# Editing an antibody against a T9SS sorting domain

The surface covered by this antibody Fv was a stretch of strands and adjoining loops, where leucine, valine and isoleucine side chains lay among lysines. It belonged to a T9SS type A sorting domain-containing protein from Flavobacteriaceae. All structures and binding outcomes here were computed rather than measured.

Target sequence: MYPNPVSNQLIIEAKEEIQKITIYNLLGKDVLAKKQVNKTTTIQTSGLQKGVYIVKMTINGKESISKFIKK

Starting antibody: VH: EVQLVESGGGLVQPGGSLRLSCAASGFNVEDDVVHWVRQAPGKGLEWVASIFALYEKTSYADSVKGRFTISADTSKNTAYLQMNSLRAEDTAVYYCARDDIYFDRSGGFVFVTDYWGQGTLVTVSS VL: DIQMTQSPSSLSASVGDRVTITCRASQSIGNNLAWYQQKPGKAPKLLIYSASSLQSGVPSRFSGSRSGTDFTLTISSLQPEDFATYYCQQNDFKRLRLTFGQGTKVEIK

The two are predicted to dock like this:
């Protein structure tokens, strides 16, 4: 995932197709969700408030978690 | 890798002042919660103060409120604890520590204090 | 404010014993509880997070459980290196506060 910090766009690259991406704020609320994305996807982040965000991804039925900073 | 290194401890008289430093590497001090936790000789762990600089939030234990100030200098990637009006009961090893986000089995997230420094000793004595 | 009541304050045990340490939260905290081990002169070491999840590199003889506001750390067969002081910790992220239990010193009998 890059860049971090992000301002306008977050790029997510994986070795396999991504089944689901969900982005949460620190209160645990969904701020964005995408399904059935390719190995590479770009997330528009210009509408997000400054803060810390959590990214949950599903690839081959397995979940992973990462964070990014919006500045 | 994540590291936290405390410094600035020493011997100080009651009523005196001391500033502790927590130099961080492997993460930006402004982006994560940083805590100060102290331990008096032979006693348990006591939370002192926390800062989340990105959100401009600080919090203090009642025992230190009004006497201690937590801060961060993003350019030096360092957190500080300014300790004023020191008392004998402030004698302790002072740790800094960082929170990380861990996955909860229920599908949520938890914040876990997983990285600690090795501590710096503050002795308040006549 | 959330209070964590840890018991016992100390215990004596032999190698091979099953050891149980408890923490009670003064109000509901969900699974937001961690267990730490501390040896003299060292920083605390994380054992269990989220009430029952084992931290990487921690031996499987350590386990955690929750029943309501009661949390338990269990060492199924005490080893010589497990003689230490143990703390539970609640992280109240919304208020930016930590709360520790009083600690349990596990000593050799």

HC and LC mark the antibody's heavy- and light-chain residues, numbered sequentially along each chain; residues without a prefix are the target's. Each candidate was made from the reference, the best design up to that point, and compared with it.

## CDR-H2 and its neighboring loops

The first candidate carried HC E56→D and HC T58→I. Between it and the reference, neither was predicted to be the better binder. Neither CDR-H2 position had held a steady contact. The shorter acid only grazed K50 and the isoleucine found no partner, although nearby HC Y55 gained packing on V52. The starting design remained the reference.

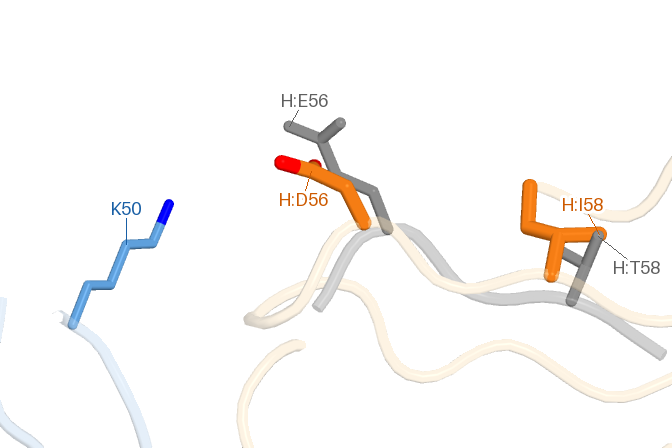
HC E56→D and HC T58→I with K50, showing old side chains in gray, new ones in orange and target residues in blue. These views use one predicted model apiece and draw its polar contacts as dashes; the description keeps to bonds found in a majority of the models.

The candidate with HC L54→V and HC G107→N was a weaker predicted hit than the reference. HC L54 had rested against K50, G51 and I69, while HC G107 in CDR-H3 had brushed K56. Valine may have lacked the reach, or asparagine may have strained the loop, but no reliable pose emerged to show which.

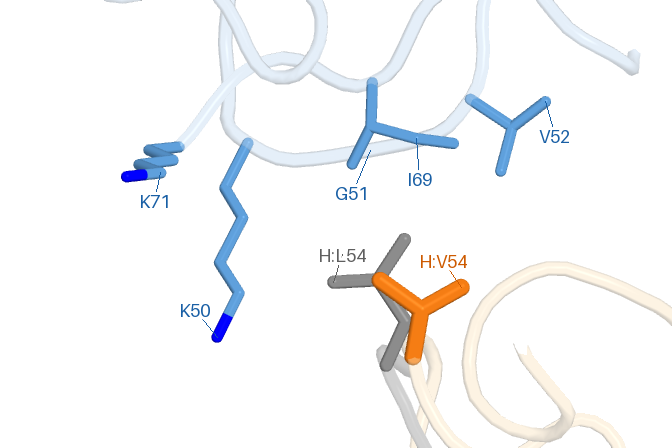
HC L54→V with K50, G51, V52, I69 and K71.

Introducing HC I101→T and LC F93→R sharply lowered predicted affinity. HC I101 had lightly touched L26, I54 and K67, and LC F93 in CDR-L3 had leaned on L26. Both edits put polar groups beside a greasy patch, a plausible cost, though the new contacts were uncertain.

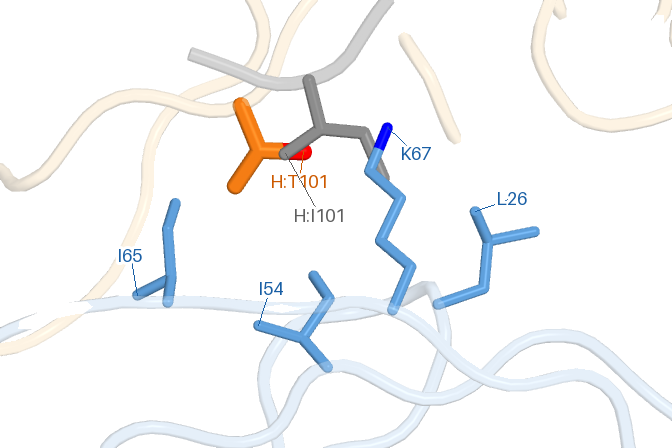
HC I101→T with L26, I54, I65 and K67.

Next came HC D32→Y and HC Y55→F: modeled binding deteriorated greatly, with no dependable pose. The first edit removed the charge that had paired with K67. The second kept the ring that had covered L26 and G51 but deleted its hydroxyl, the likely hydrogen-bond partner of the V52 backbone. This pair alone could not separate the two effects.

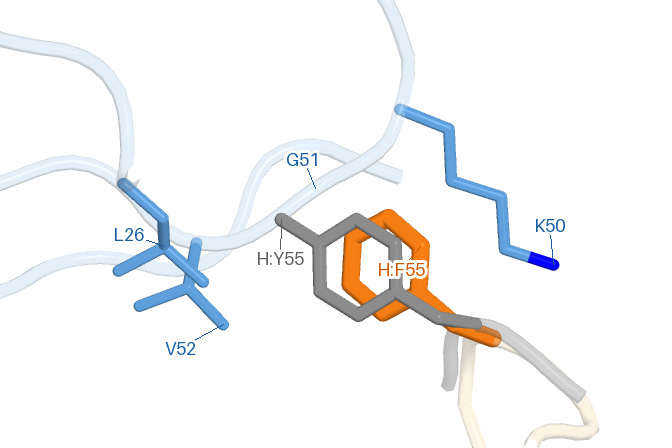
HC Y55→F, laid onto the earlier design's pose, with L26, K50, G51 and V52.

Judged against the reference, HC L54→N with LC F93→H gave much diminished predicted binding. The complex could not be placed with confidence. Both replacements were more polar, and probably less suited to the nonpolar contacts the originals had made with I69 and L26, respectively.

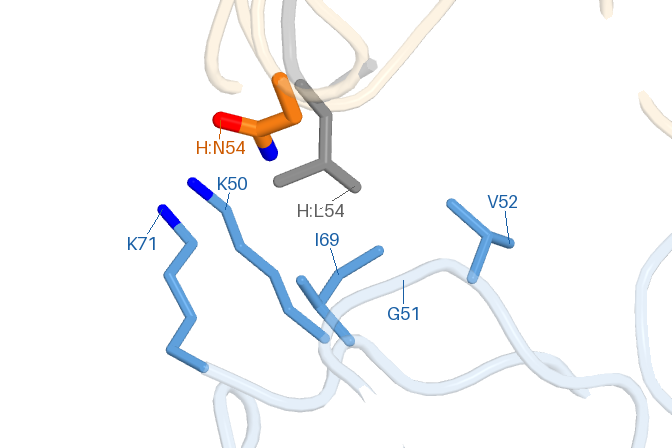
HC L54→N, laid onto the earlier design's pose, with K50, G51 and I69.

## Along the strand from I65 toward K71

Of the reference and the candidate with HC D32→R and HC F103→R, the better predicted binder was the reference. HC D32 had formed a salt bridge with K67, and HC F103 had lain against I65. Two added positive charges may have been repelled by this lysine-rich surface, although their placement was unresolved.

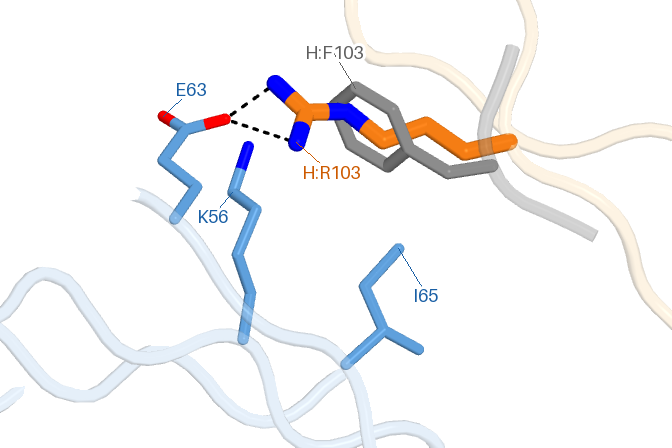
HC F103→R with K56, E63 and I65.

With HC E30→D and HC L54→V, the antibody was a far weaker predicted hit. Both side chains became shorter, which could have pulled the acid away from its salt bridge with K71 and loosened packing on G51 and I69. There was no trustworthy pose to confirm this.

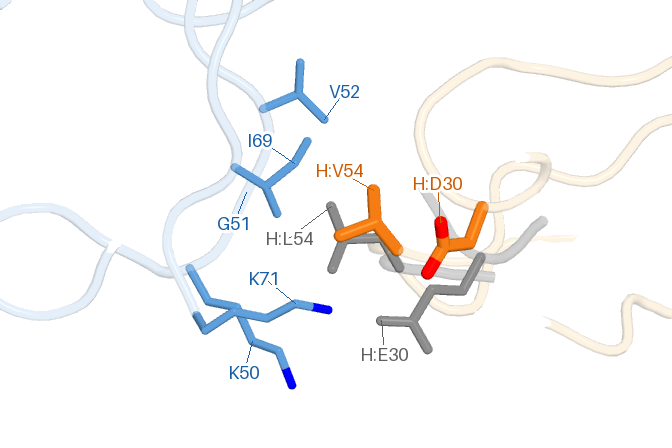
HC L54→V and HC E30→D with K50, G51, I69 and K71.

Introducing HC E30→W and HC L54→W lowered expected affinity and left the binding geometry unclear. Tryptophan could not replace the charge pair with K71, and may have been too bulky beside G51. Smaller, polar and larger replacements for HC L54 had now all lost, though always alongside another edit.

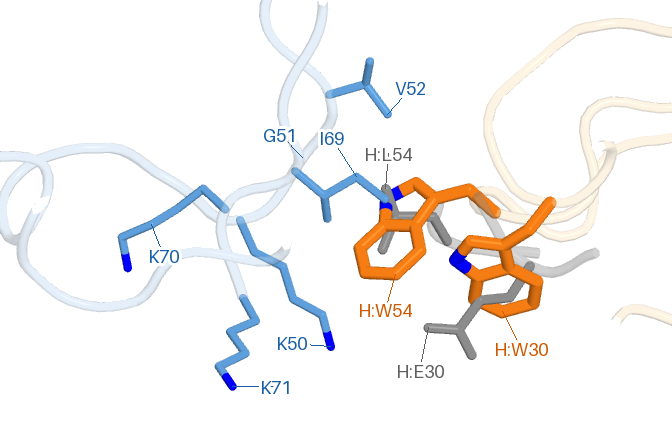
HC L54→W and HC E30→W with G51, I69, K70 and K71.

## The L26 loop and the CDR-H1 edge

The next pair was HC Y55→R and HC F109→Y: computed binding fell steeply, and no convincing pose was found. Arginine replaced the aromatic ring on L26 and G51 with a flexible, positive side chain near K50. The other edit merely added a hydroxyl to the ring on I54, so arginine seemed the likelier cause.

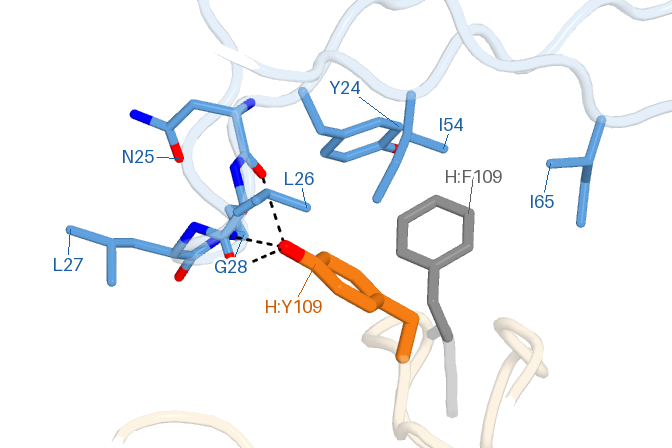
HC F109→Y with the target's Y24–G28 segment, I54 and I65.

Judged against the reference, HC D31→Y with HC F109→Y conferred improved predicted binding. HC Y109 kept the I54 contact, packed against L26 and hydrogen-bonded to its backbone. HC Y31 stayed on I69 and reached P5, while HC F103 gained S66. The salt bridges from HC positions 30 and 31 to K71 both vanished, suggesting that the new contacts outweighed them; exposed charge pairs often contribute little because water competes for them. This candidate became the reference.

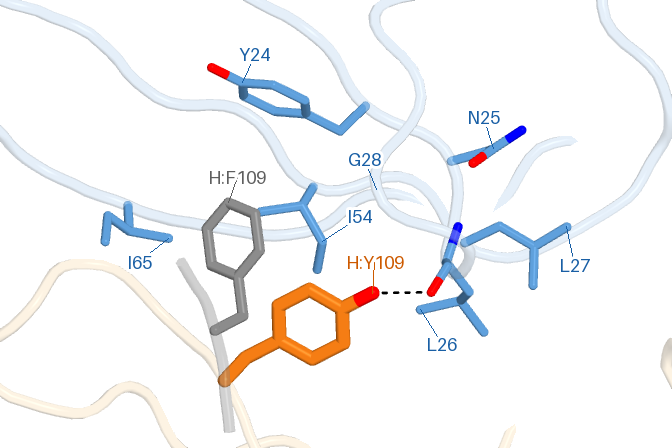
HC F109→Y with N25, L26, L27, I54 and I65.

Between that reference and a candidate adding HC D32→Y and HC E56→D, the better predicted binder was the candidate. Tyrosine traded the K67 salt bridge for a glancing touch, and HC position 56 skimmed K50 as before. These contacts did not explain the gain. Both edits were carried forward.

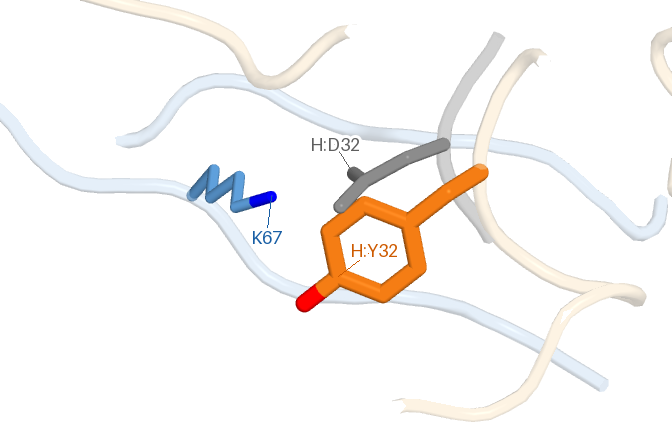
HC D32→Y with K67.

The candidate bearing HC Y55→L and HC F103→S was a much weaker hit in the model, with no well-defined pose. Leucine's side chain could not hydrogen-bond to V52, and serine offered little of the surface that had covered I65 and S66. Either lost ring could have mattered.

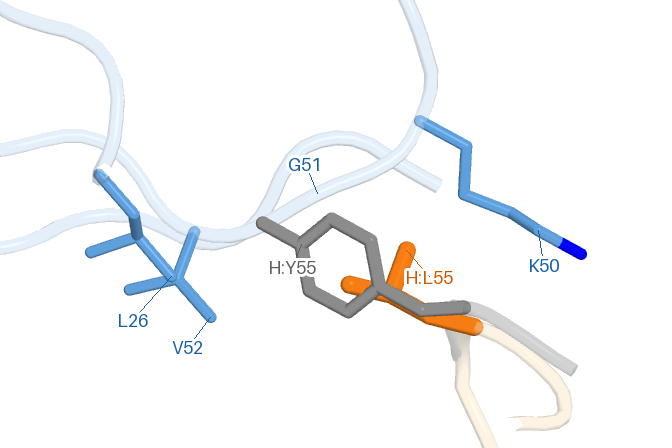
HC Y55→L with L26, K50, G51 and V52.

## Where CDR-H3 meets CDR-L3

Introducing HC F111→P and LC F93→H greatly reduced predicted affinity. HC F111 had pressed against L26, which LC F93 only grazed in this reference. Proline removed an aromatic ring and may also have distorted CDR-H3, though the resulting arrangement was uncertain.

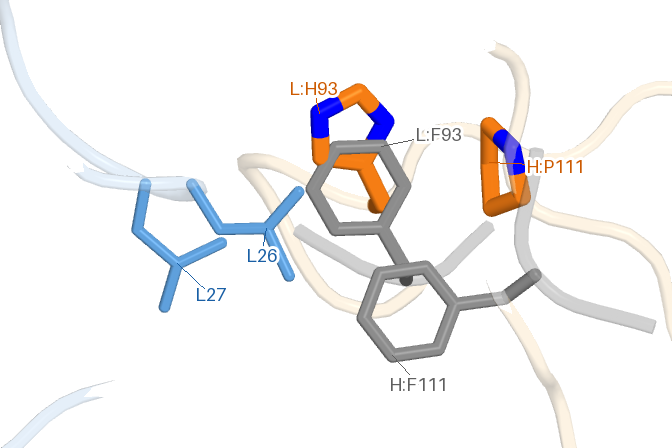
LC F93→H and HC F111→P with L26 and L27.

Then came HC Y32→I and LC F93→R: modeled binding declined versus the reference. Isoleucine lost the faint contact with K67, while arginine brushed L26 much as phenylalanine had. Such small shifts explained little, although a charge beside leucine may have been unfavorable.

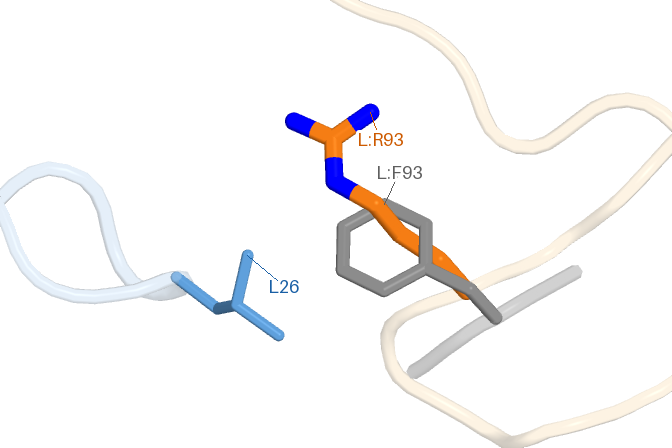
LC F93→R with L26.

Set against the reference, HC Y32→W with HC F111→P gave greatly diminished predicted binding. Tryptophan gained packing on V52 and K67, and LC F93 settled onto L26. However, proline made no steady contact, HC Y55 came off L26, HC I101 stopped packing on K67, and HC Y109 lost its hydrogen bond. Both candidates with HC P111 had fared very poorly, suggesting that proline disturbed the cluster around L26.

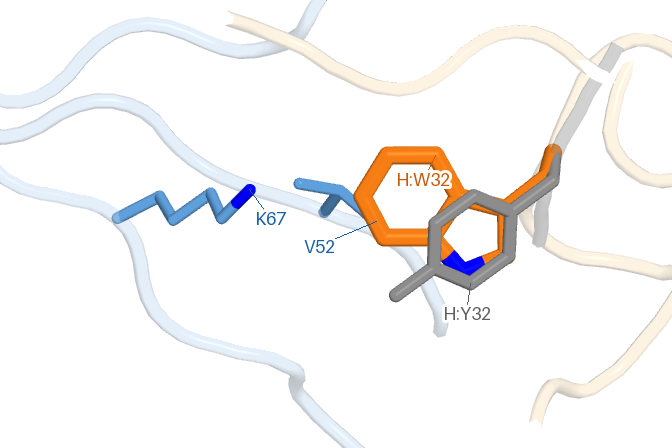
HC Y32→W with V52 and K67, the old binder laid onto the new pose.

## The heavy chain around L26 and V52

Of the reference and the candidate with HC F52→W and HC A53→I, the candidate was predicted to bind better. Phenylalanine had only skimmed L26 and V52 in the reference, whereas the larger tryptophan packed against L26, as did LC F93. HC position 53 had no steady contact before or after, and HC L54 lost its packing on K50. Fuller enclosure of L26 was a plausible explanation, though isoleucine might have helped indirectly. Both edits entered the reference.

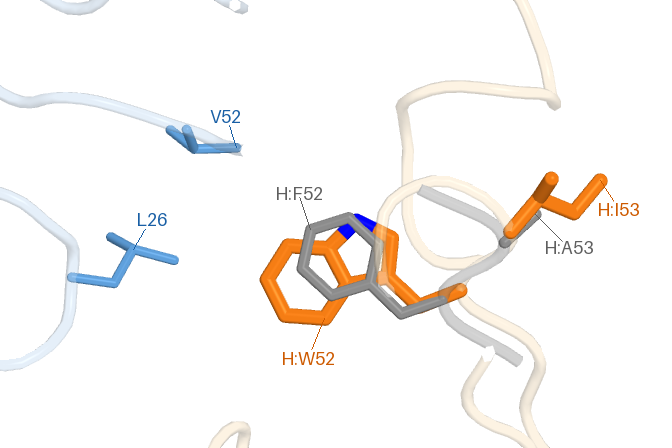
HC F52→W and HC A53→I with L26 and V52.

With HC Y55→S and HC G107→Q, the antibody was a far weaker predicted hit and lacked a credible pose. Serine was probably too short to reproduce tyrosine's packing or its bond to V52. The backbone of HC G107 had been hydrogen-bonded to K56, in a shape glutamine might not readily adopt.

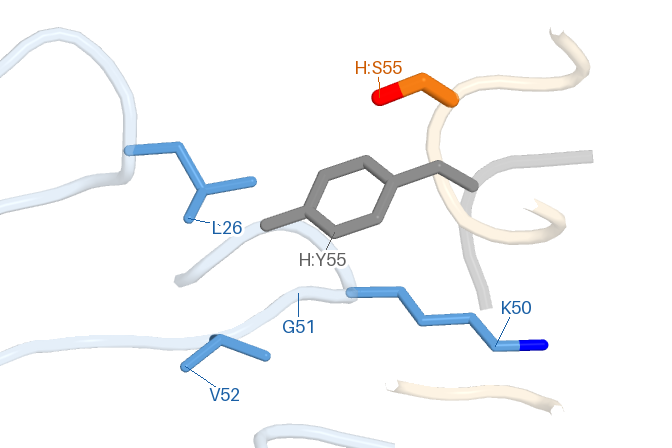
HC Y55→S with L26, K50, G51 and V52.

Introducing HC Y31→D and HC W52→Y lowered computed affinity. Aspartate kept I69 but lost P5, and both salt bridges to K71 returned. HC Y52 no longer packed against L26 and only brushed V52. The restored charge pairs apparently did not repay the lost packing, and the reference stood.

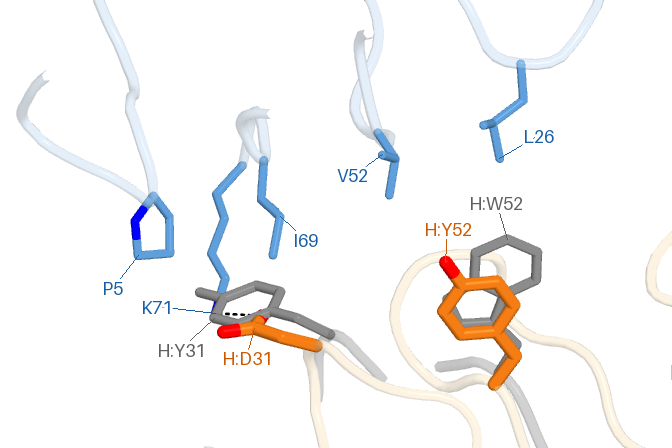
HC Y31→D and HC W52→Y with P5, L26, V52, I69 and K71.

## The whole interface

The best design carried HC D31→Y, HC D32→Y, HC F52→W, HC A53→I, HC E56→D and HC F109→Y. It was predicted to bind far better than the start, with moderate confidence in its modeled interface.

Final antibody: VH: EVQLVESGGGLVQPGGSLRLSCAASGFNVEYYVVHWVRQAPGKGLEWVASIWILYDKTSYADSVKGRFTISADTSKNTAYLQMNSLRAEDTAVYYCARDDIYFDRSGGYVFVTDYWGQGTLVTVSS VL: DIQMTQSPSSLSASVGDRVTITCRASQSIGNNLAWYQQKPGKAPKLLIYSASSLQSGVPSRFSGSRSGTDFTLTISSLQPEDFATYYCQQNDFKRLRLTFGQGTKVEIK

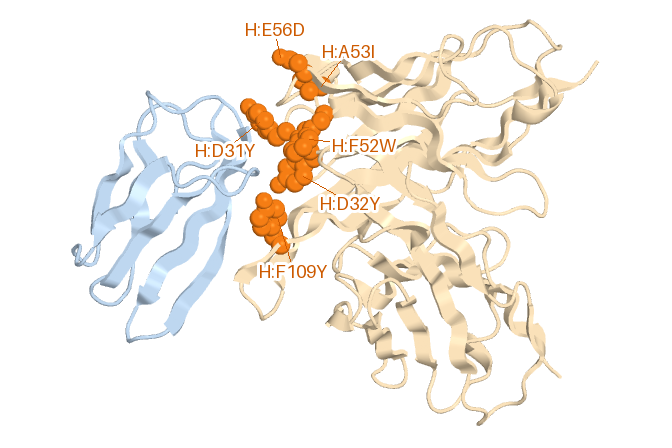
The final complex, with the target pale blue, the antibody pale orange and side chains that differ from the start as orange spheres.

The predictions favored an aromatic enclosure for L26, built from HC W52, HC Y55, HC Y109, HC F111 and LC F93. Tyrosine suited the sites where it could also bond to the target backbone, at V52 and L26. Around this center, they favored HC Y31 over P5, I69 and K71, the medium-sized HC L54 against G51 and I69, and nonpolar HC I101 and HC F103 on I54. HC D100 supplied a salt bridge to K67, and HC G107 a backbone hydrogen bond to K56.

The predictions disfavored arginine facing this lysine-rich surface, small or polar replacements at the main packing sites, proline at HC position 111, and every tested replacement of HC L54 or HC Y55. The original salt bridges were dispensable. Because all edits came in pairs, each single-position preference remained an inference.